Swapping residues in a nanobody against a Drosophila EF-hand protein

The target is Drosophila EF-hand calcium-binding domain-containing protein 2 isoform X3, or possibly one domain of it: MEVGVTLNNELETQIAEAFCIFDTHGDKYIDTRNVGHVLRFLGCVPSEKEVQEVIKATESVSYSGESHLTKFVTHVSQLLMDRHYYPQNGTSLDRKAFRGL

The starting nanobody, numbered straight along its chain rather than by an antibody scheme: QVQLQESGGGLVQTGGSLRLSCKASGRLSSIKAFAWSRQAPGKQREFVASIFTSSGSSYYSGSVKGRFTVSRDNAKETVYLQMNDLKPEDSAVYYCAAGRFIVALLYGGGPAYWGRGTQVTVSS

The predicted pose of the binder on its target:
Amino acid sequence: MEVGVTLNNELETQIAEAFCIFDTHGDKYIDTRNVGHVLRFLGCVPSEKEVQEVIKATESVSYSGESHLTKFVTHVSQLLMDRHYYPQNGTSLDRKAFRGL
Amino acid sequence: QVQLQESGGGLVQTGGSLRLSCKASGRLSSIKAFAWSRQAPGKQREFVASIFTSSGSSYYSGSVKGRFTVSRDNAKETVYLQMNDLKPEDSAVYYCAAGRFIVALLYGGGPAYWGRGTQVTVSS
């Protein structure tokens, strides 16, 4: 399913692809209760606190309880770009929300 | 099934260069990204670099950006890691990984295939 927003790179495209699987109405919104599911589908391992932080950053001002595709792609893409690698030595920074097995 | 075979590791002096190779074989149709990670003794595995198979867009950890380059040869199903200006802290076992989502290779939160690794040792 192609998305109806401008995507600047393949990372944003993969994030949008995952989001759109959970966008059951096809209107570019998902219930914020599914934000954690989108992140896990992408391969993240977020804590509940980190899921709530993404919800807070991506929730629509117009539609409470829903995250919009554009905010989600922008926020998650920037978060991943700021990290730019698999978690560093855990003694200085805790990256468990986005770490794997 | 996807198999990954790393090669090209070895002993090199500080300031030197090495090129690692990762040959992919098997059922590659679902593979959209490759990554390199490394693990030094007593340390956690850390991300080094990644590349999308279709666009060739690449990403680097801050510790290697500007010194390392990831690239891919589609015809040979091989991913390379060119490592320049090597430092003792780059010494580690380097692993190749492959999967559908690049995020899974960055954070390891989803299905991915991994190689056995190749040792890189940088002497002072």

All structures and outcomes here are computer predictions, and none comes from a lab measurement.

The first step swaps I to L at position 102 and G to P at position 108, both in the binder's CDR3. So here's the deal with this variant: it is predicted to bind far worse than the starting design. Binder I102 originally hydrogen bonds through its backbone to target Q14, and binder G108 grazes target G43. The variant has no reliable pose to inspect, though proline may restrict a bend that glycine allows. The starting design remains the running best.

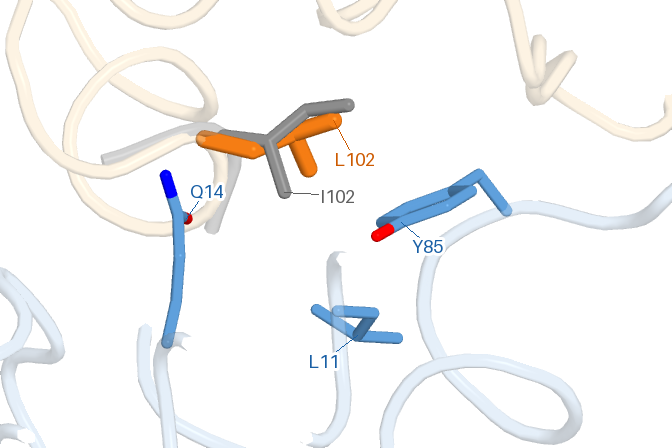
I to L at position 102 near target L11, Q14 and Y85, with the old side chain gray, the new one orange and target residues blue. The close-ups each come from a single predicted structure, whose polar contacts are dashed; the discussion ignores those that don't recur across predictions.

Next come L to M at position 106 and G to R at position 110, also in CDR3. Predicted affinity decreases relative to the running best. The original residues only brush the target, L106 at Y85 and G110 at G43, and the variant cannot be placed with confidence. Such light contacts do not explain the loss, and neither swap is kept.

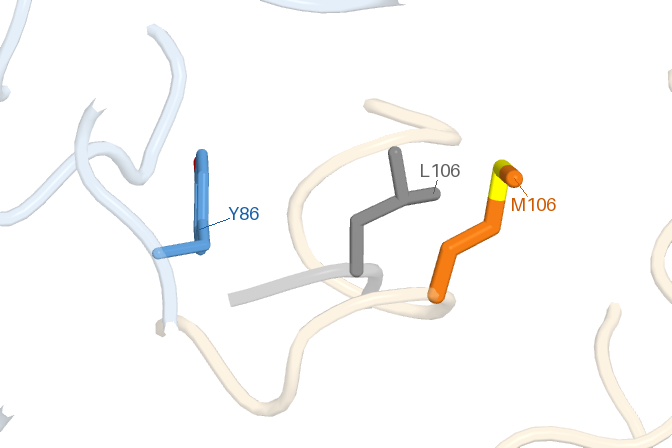
L to M at position 106, with target Y86.

The following step pairs K to W at position 32 in CDR1 with F to Y at position 52 in CDR2. With these included, the binder is expected to fall far short of the running best. Binder K32 hardly reaches target Q14, while F52 rests against target E10, L11 and Q14. No dependable pose emerges. An added hydroxyl may fit that helical surface poorly, but the bulky tryptophan could also be responsible. Both are dropped.

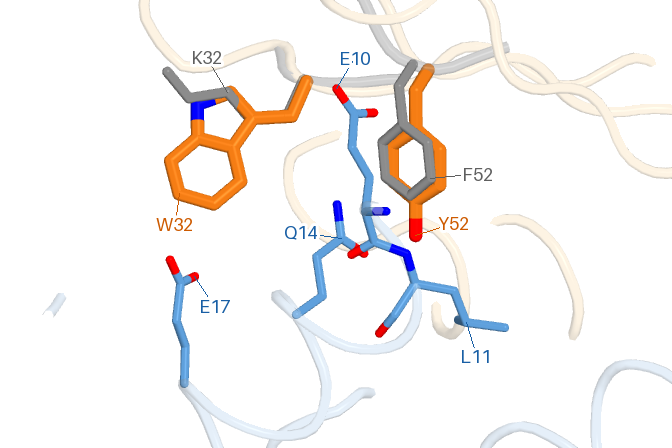
F to Y at position 52 and K to W at position 32, with target E10, L11, Q14 and E17.

Now the swaps are Y to W at position 59 in CDR2 and V to I at position 103 in CDR3. The pair is predicted to favor complex formation. In a shifted pose, binder W59 keeps the tyrosine's contact with target M81 and also reaches L11. Binder I103 keeps the valine's contacts with target L42 and L80 and adds L11 and I15. Larger nonpolar side chains plausibly cover this greasy surface more fully, though neither swap can be credited alone. This becomes the running best.

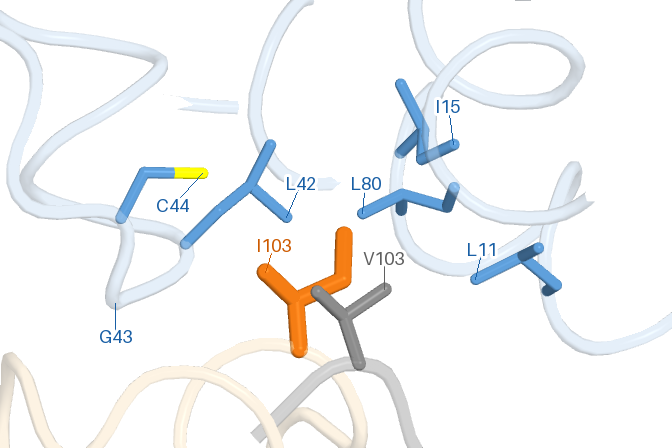
V to I at position 103, with target L11, I15, L42, G43, C44 and L80.

The next step makes a single CDR2 swap, F to H at position 52. Its modelled effect on binding is strongly detrimental. The phenylalanine lies across target E10, L11 and Q14, whereas the histidine variant finds no convincing pose. A smaller, more polar ring is probably a poor partner for the leucine and the carbon stretches of its neighbors. F52 stays.

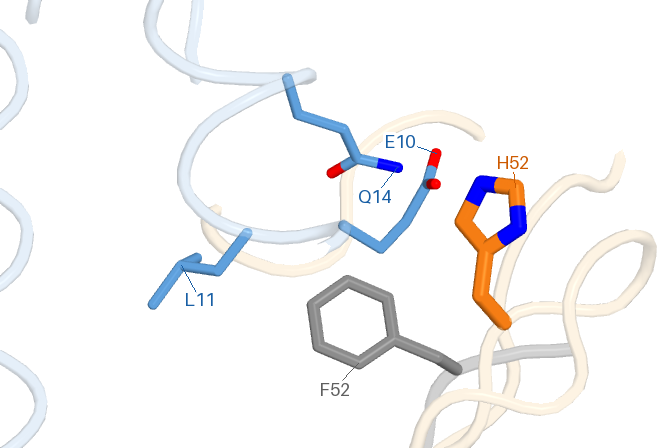
F to H at position 52, with target E10, L11 and Q14.

Then come S to A at position 55 in CDR2 and L to I at position 106 in CDR3. This variant is predicted to bind about as well as the running best. Alanine lacks the serine's hydroxyl, and a hydrogen bond to target E10 dwindles to a faint touch. Binder I106 settles against target Y85, where the leucine has no consistent contact. The loss and gain may cancel, or both may matter little. Neither is carried forward.

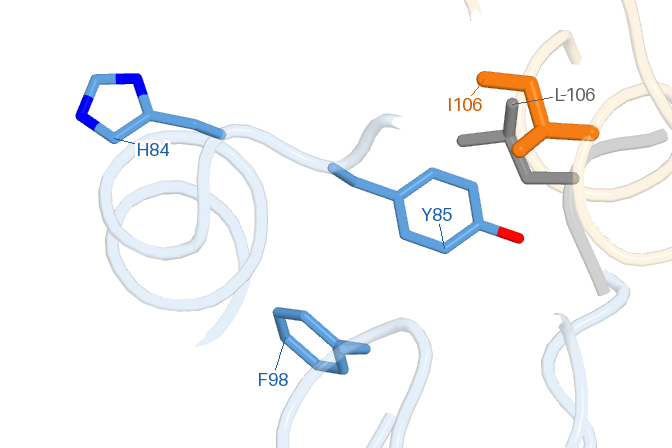
L to I at position 106, with target H84, Y85 and F98.

Another step tries F to L at position 101 in CDR3. Computed affinity decreases sharply against the running best. Binder F101 sits against target Q14, A18, F41 and L42, and with leucine there is no trustworthy pose. Being hydrophobic is apparently not enough here, as the site seems to need the breadth and flatness of a phenyl ring. F101 is retained.

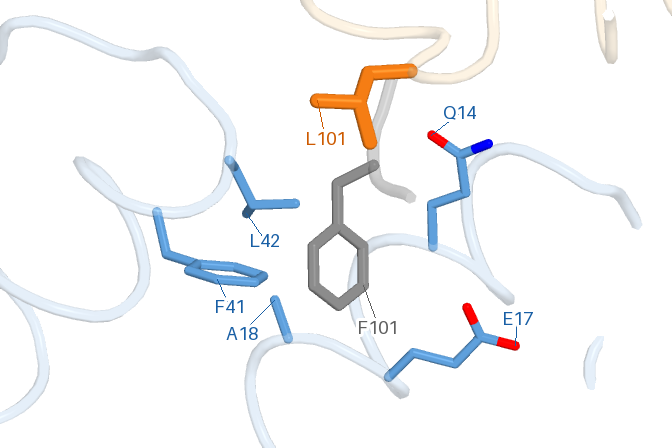
F to L at position 101, with target Q14, E17, A18, F41 and L42.

The next pair, both in CDR3, is L to I at position 106 and Y to N at position 107. With them, the binder is expected to track the running best closely. Binder Y107 leans on the target's C44, L80 and L101, while N107 instead hydrogen bonds to the backbone of target G43, and I106 just grazes target H84. The pose shifts, costing binder W59 its packing on target L11 and M81, and binder G109 its backbone hydrogen bond to G43. The new bond may offset these losses. The running best is unchanged.

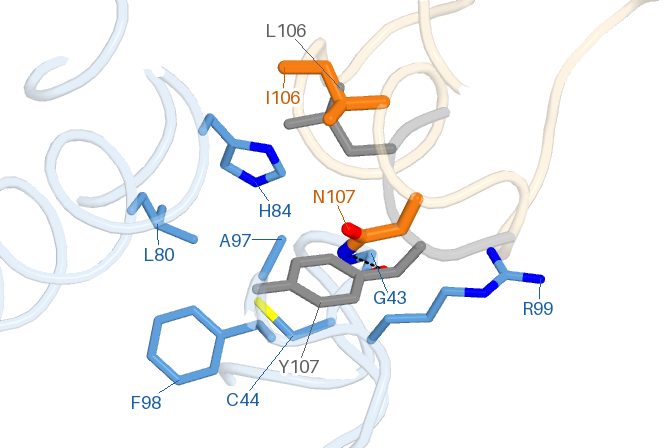
Y to N at position 107 and L to I at position 106, with target G43, C44, L80, H84 and F98.

The following step swaps F to W at position 52 in CDR2 and G to V at position 109 in CDR3. Together they are predicted to strongly disfavor complex formation. In the running best, F52 covers target E10, L11 and Q14, and G109 bonds backbone to backbone with target G43. The variant's placement is too uncertain to read. Tryptophan may be too large for that spot, but its effect cannot be separated from the valine's. The pair is discarded.

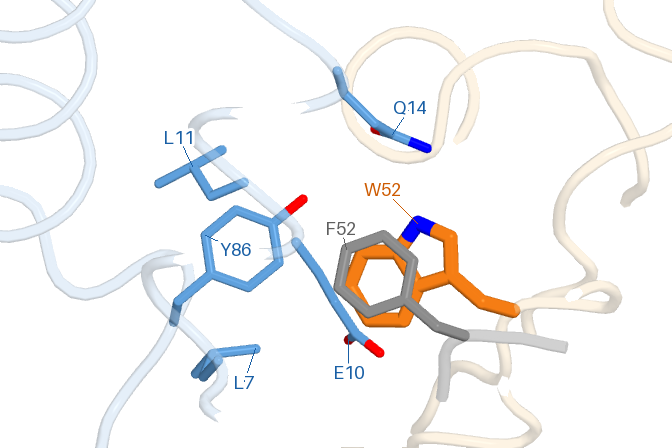
F to W at position 52, with target L7, E10, L11, Q14 and Y86.

Next is R to H at position 100 in CDR3. The computed effect on binding is favorable. Both residues hydrogen bond through the backbone to target Q14, but histidine also hydrogen bonds to target E17 and packs against it. Binder F101 now meets E17 too, although binder S54 loses its hydrogen bond to target E10. Arginine forms a salt bridge with E17 in the starting design but no longer does going into this step, so a compact polar ring may engage that glutamate more steadily. H100 joins the running best.

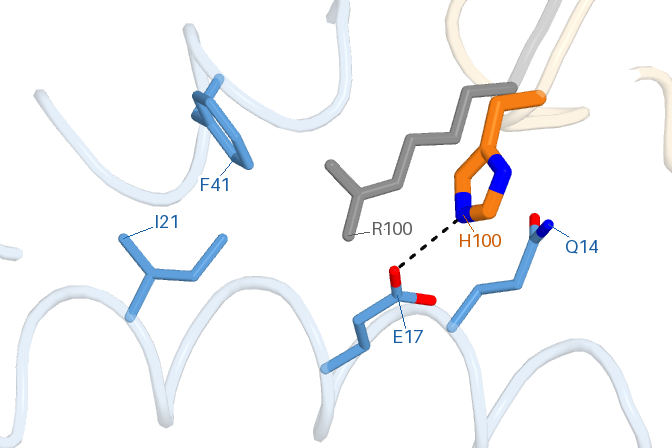
R to H at position 100, with target Q14, E17, I21 and F41.

Staying in CDR3, the next swaps are H to Y at position 100 and A to T at position 104. This variant is predicted to bind the target far worse. Binder H100 engages target Q14 and E17, and A104 makes a backbone hydrogen bond with target L42, but the variant yields no reliable pose. The longer ring may miss E17, or the branched threonine may crowd the close approach to L42. Neither is adopted.

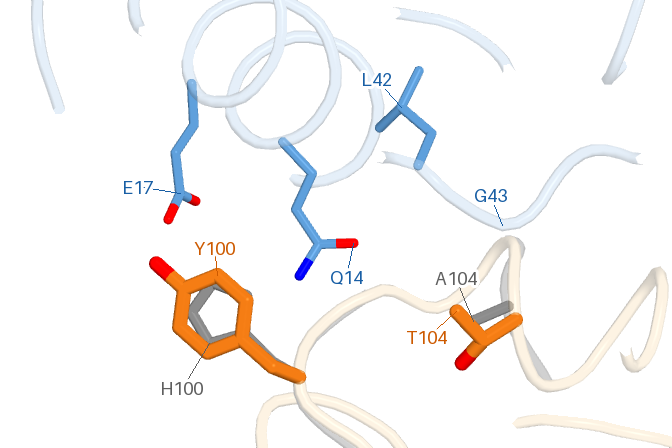
H to Y at position 100 and A to T at position 104, overlaid on the earlier design's pose, with target Q14, E17, L42 and G43.

Then CDR3 receives F to Y at position 101 and G to Y at position 109. Modelled affinity drops steeply from the running best. Binder Y101 holds on to target Q14, F41 and L42 but loses E17, on which binder H100 also stops packing. Binder Y109 rests on target V45 and gives up the glycine's backbone bond to G43. At target E10, binder S54 gains a hydrogen bond as S55 loses its backbone one. The added bulk may unsettle the fit around E17, and both swaps are left behind.

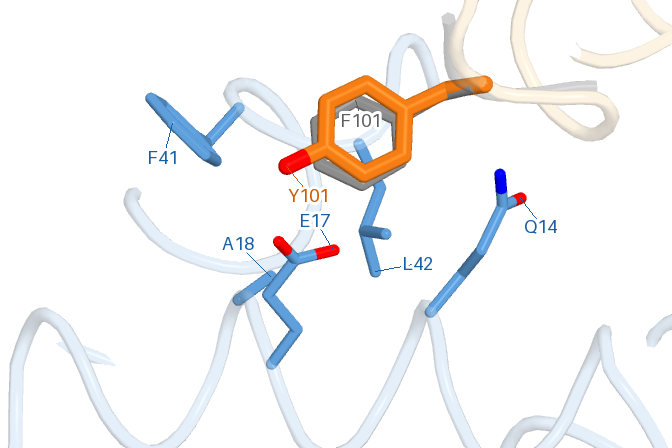
F to Y at position 101, with target Q14, E17, A18, F41 and L42.

The next step turns to CDR2, with F to Y at position 52 and W to Y at position 59. Carrying these, the binder is expected to trail the running best by a wide margin. Binder Y52 retains target E10 but loses L11 and Q14. Binder Y59 leaves the tryptophan's partners L11 and M81 and lies along target Y85, Y86 and P87. Both let go of L11, which suggests that covering this leucine matters. The running best stands.

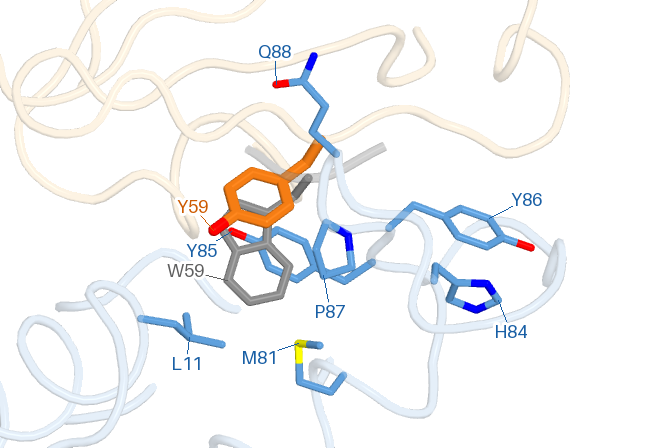
W to Y at position 59, with target L11, M81, Y85, Y86 and P87.

Now come F to M at position 101 and Y to K at position 107, both in CDR3. The prediction is that they strongly disfavor complex formation. Flexible chains replace the rings that lie on target Q14, E17, F41 and L42 (binder F101) and on C44 and L80 (binder Y107), and no credible pose results. Since asparagine is tolerated at 107 and leucine is not at 101, losing F101 is a reasonable suspect, though the lysine's charge may contribute. Neither is kept.

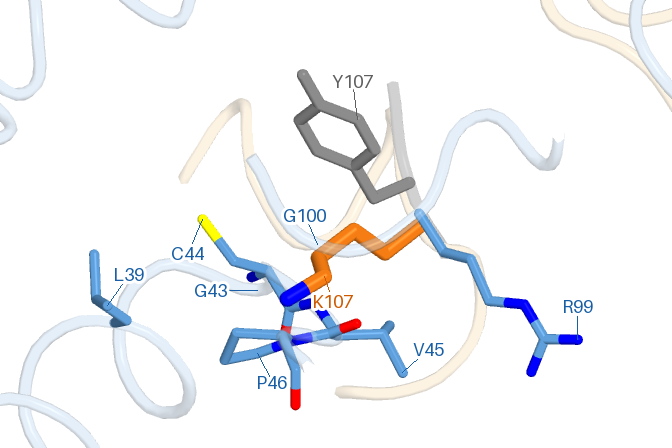
Y to K at position 107, overlaid on the earlier design's pose, with target L39, G43, C44, V45 and R99.

The following step combines Y to N at position 107 with G to V at position 109 in CDR3. The predicted effect on binding is favorable. Binder N107 trades packing on target C44 and L80 for a hydrogen bond to the G43 backbone and contact with V45, while V109 packs on G43 in place of the glycine's hydrogen bond. As the pose shifts, binder I103 moves off target L42 onto G43 and C44, and A104 loses its backbone bond to L42.

Each swap has appeared earlier, with other partners, without a gain. Here they may complement each other, the asparagine's amide taking over the bond to G43 while valine adds nonpolar contact. Both enter the running best.

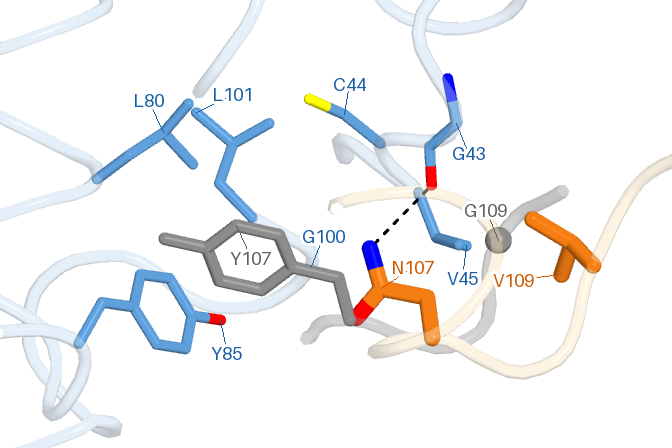
Y to N at position 107 and G to V at position 109, with target G43, C44, V45 and L80.

Next in CDR3 are I to Q at position 102 and A to I at position 104. This variant is computed to bind far worse than the running best. Binder I102 supplies a backbone hydrogen bond to target Q14, and A104 only skims target L42 and G43. The variant has no dependable pose. Glutamine could make the same backbone bond, so the old contacts leave the loss unexplained, though crowding at 104 is possible. Both are set aside.

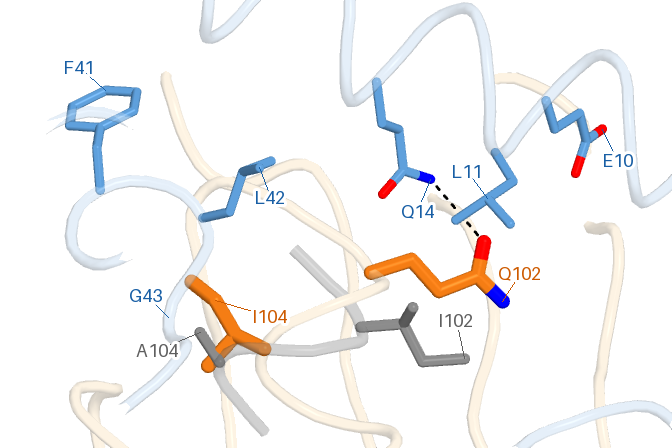
I to Q at position 102 and A to I at position 104, with target L11, Q14, F41, L42 and G43.

Another step swaps S to D at position 54 in CDR2 and N to S at position 107 in CDR3. Predicted affinity falls greatly, with the running best as reference. Binder S54 sits at the fringe of target E10, and N107 engages target G43 and V45. The variant cannot be positioned reliably. Aspartate may be repelled by the like-charged E10, and serine may be too short to reach G43. Neither goes forward.

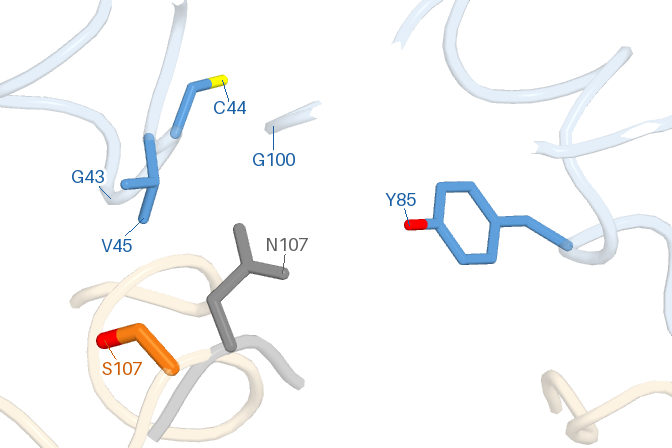
N to S at position 107, overlaid on the earlier design's pose, with target G43, C44, V45 and Y85.

Then CDR2 takes S to K at position 55 and W to F at position 59. With this pair, the binder is expected to underperform the running best badly. Binder K55 forfeits the serine's hydrogen bonding to target E10 and merely brushes N8. Binder F59 lands on target P87 and Q88, whereas W59 lightly touches M81 and Y85. The pose shifts, and although binder I103 regains target L42, F52 loses L11. CDR2 seems to slip from its seat, and the opposite charges of lysine and E10 do not rescue it. The running best is kept.

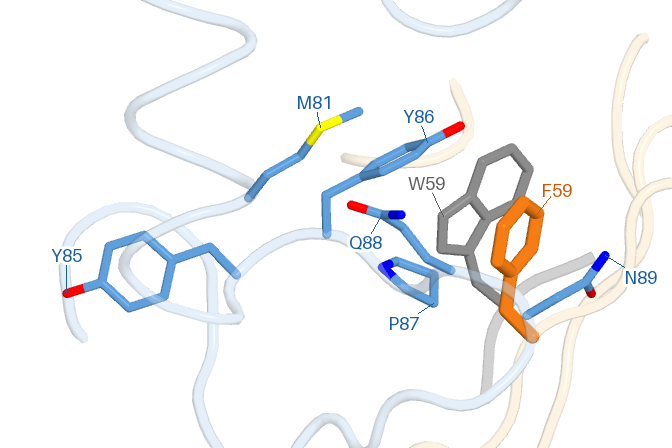
W to F at position 59, with target M81, Y85, P87 and Q88.

The best design overall carries W59, H100, I103, N107 and V109. Its interface is modelled with confidence, and it is predicted to bind far better than the starting design: QVQLQESGGGLVQTGGSLRLSCKASGRLSSIKAFAWSRQAPGKQREFVASIFTSSGSSWYSGSVKGRFTVSRDNAKETVYLQMNDLKPEDSAVYYCAAGHFIIALLNGVGPAYWGRGTQVTVSS

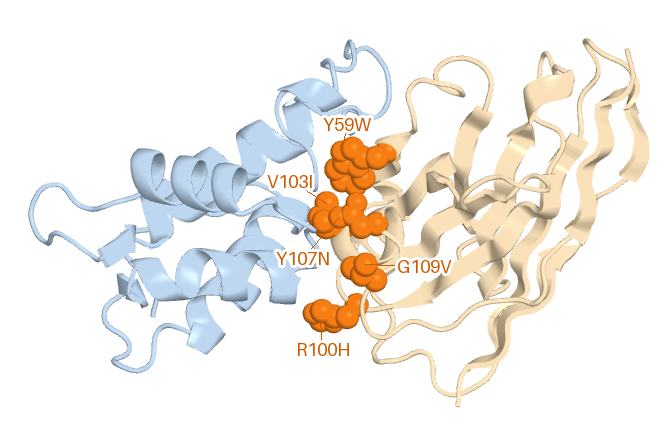
The whole final complex, with the target pale blue, the binder pale orange and side chains that differ from the start as orange spheres.

Against this target, the predictions favor phenylalanine at binder positions 52 and 101. F52 covers target E10, L11 and Q14, and F101 lies against Q14, E17, A18, F41 and L42. Histidine at 52 or leucine at 101 is enough on its own to cause a large predicted loss, and every paired swap involving either position also fares badly. A larger branched hydrophobe, I103, appears to suit the patch around target L11 and L80. It arrives together with W59, whose own contacts end up slight.

Around that core, the predictions favor compact polar side chains: serine at binder position 55 for target E10, histidine at 100 for E17, and asparagine at 107 for the G43 backbone, accompanied by valine at 109. The backbones of binder H100 and I102 should stay within hydrogen-bonding reach of target Q14. They argue against changing either phenylalanine or drawing CDR2 away from target L11. More tentatively, since the evidence comes from paired swaps, they also discourage extra bulk at 104, proline at 108 and new charges beside target E10.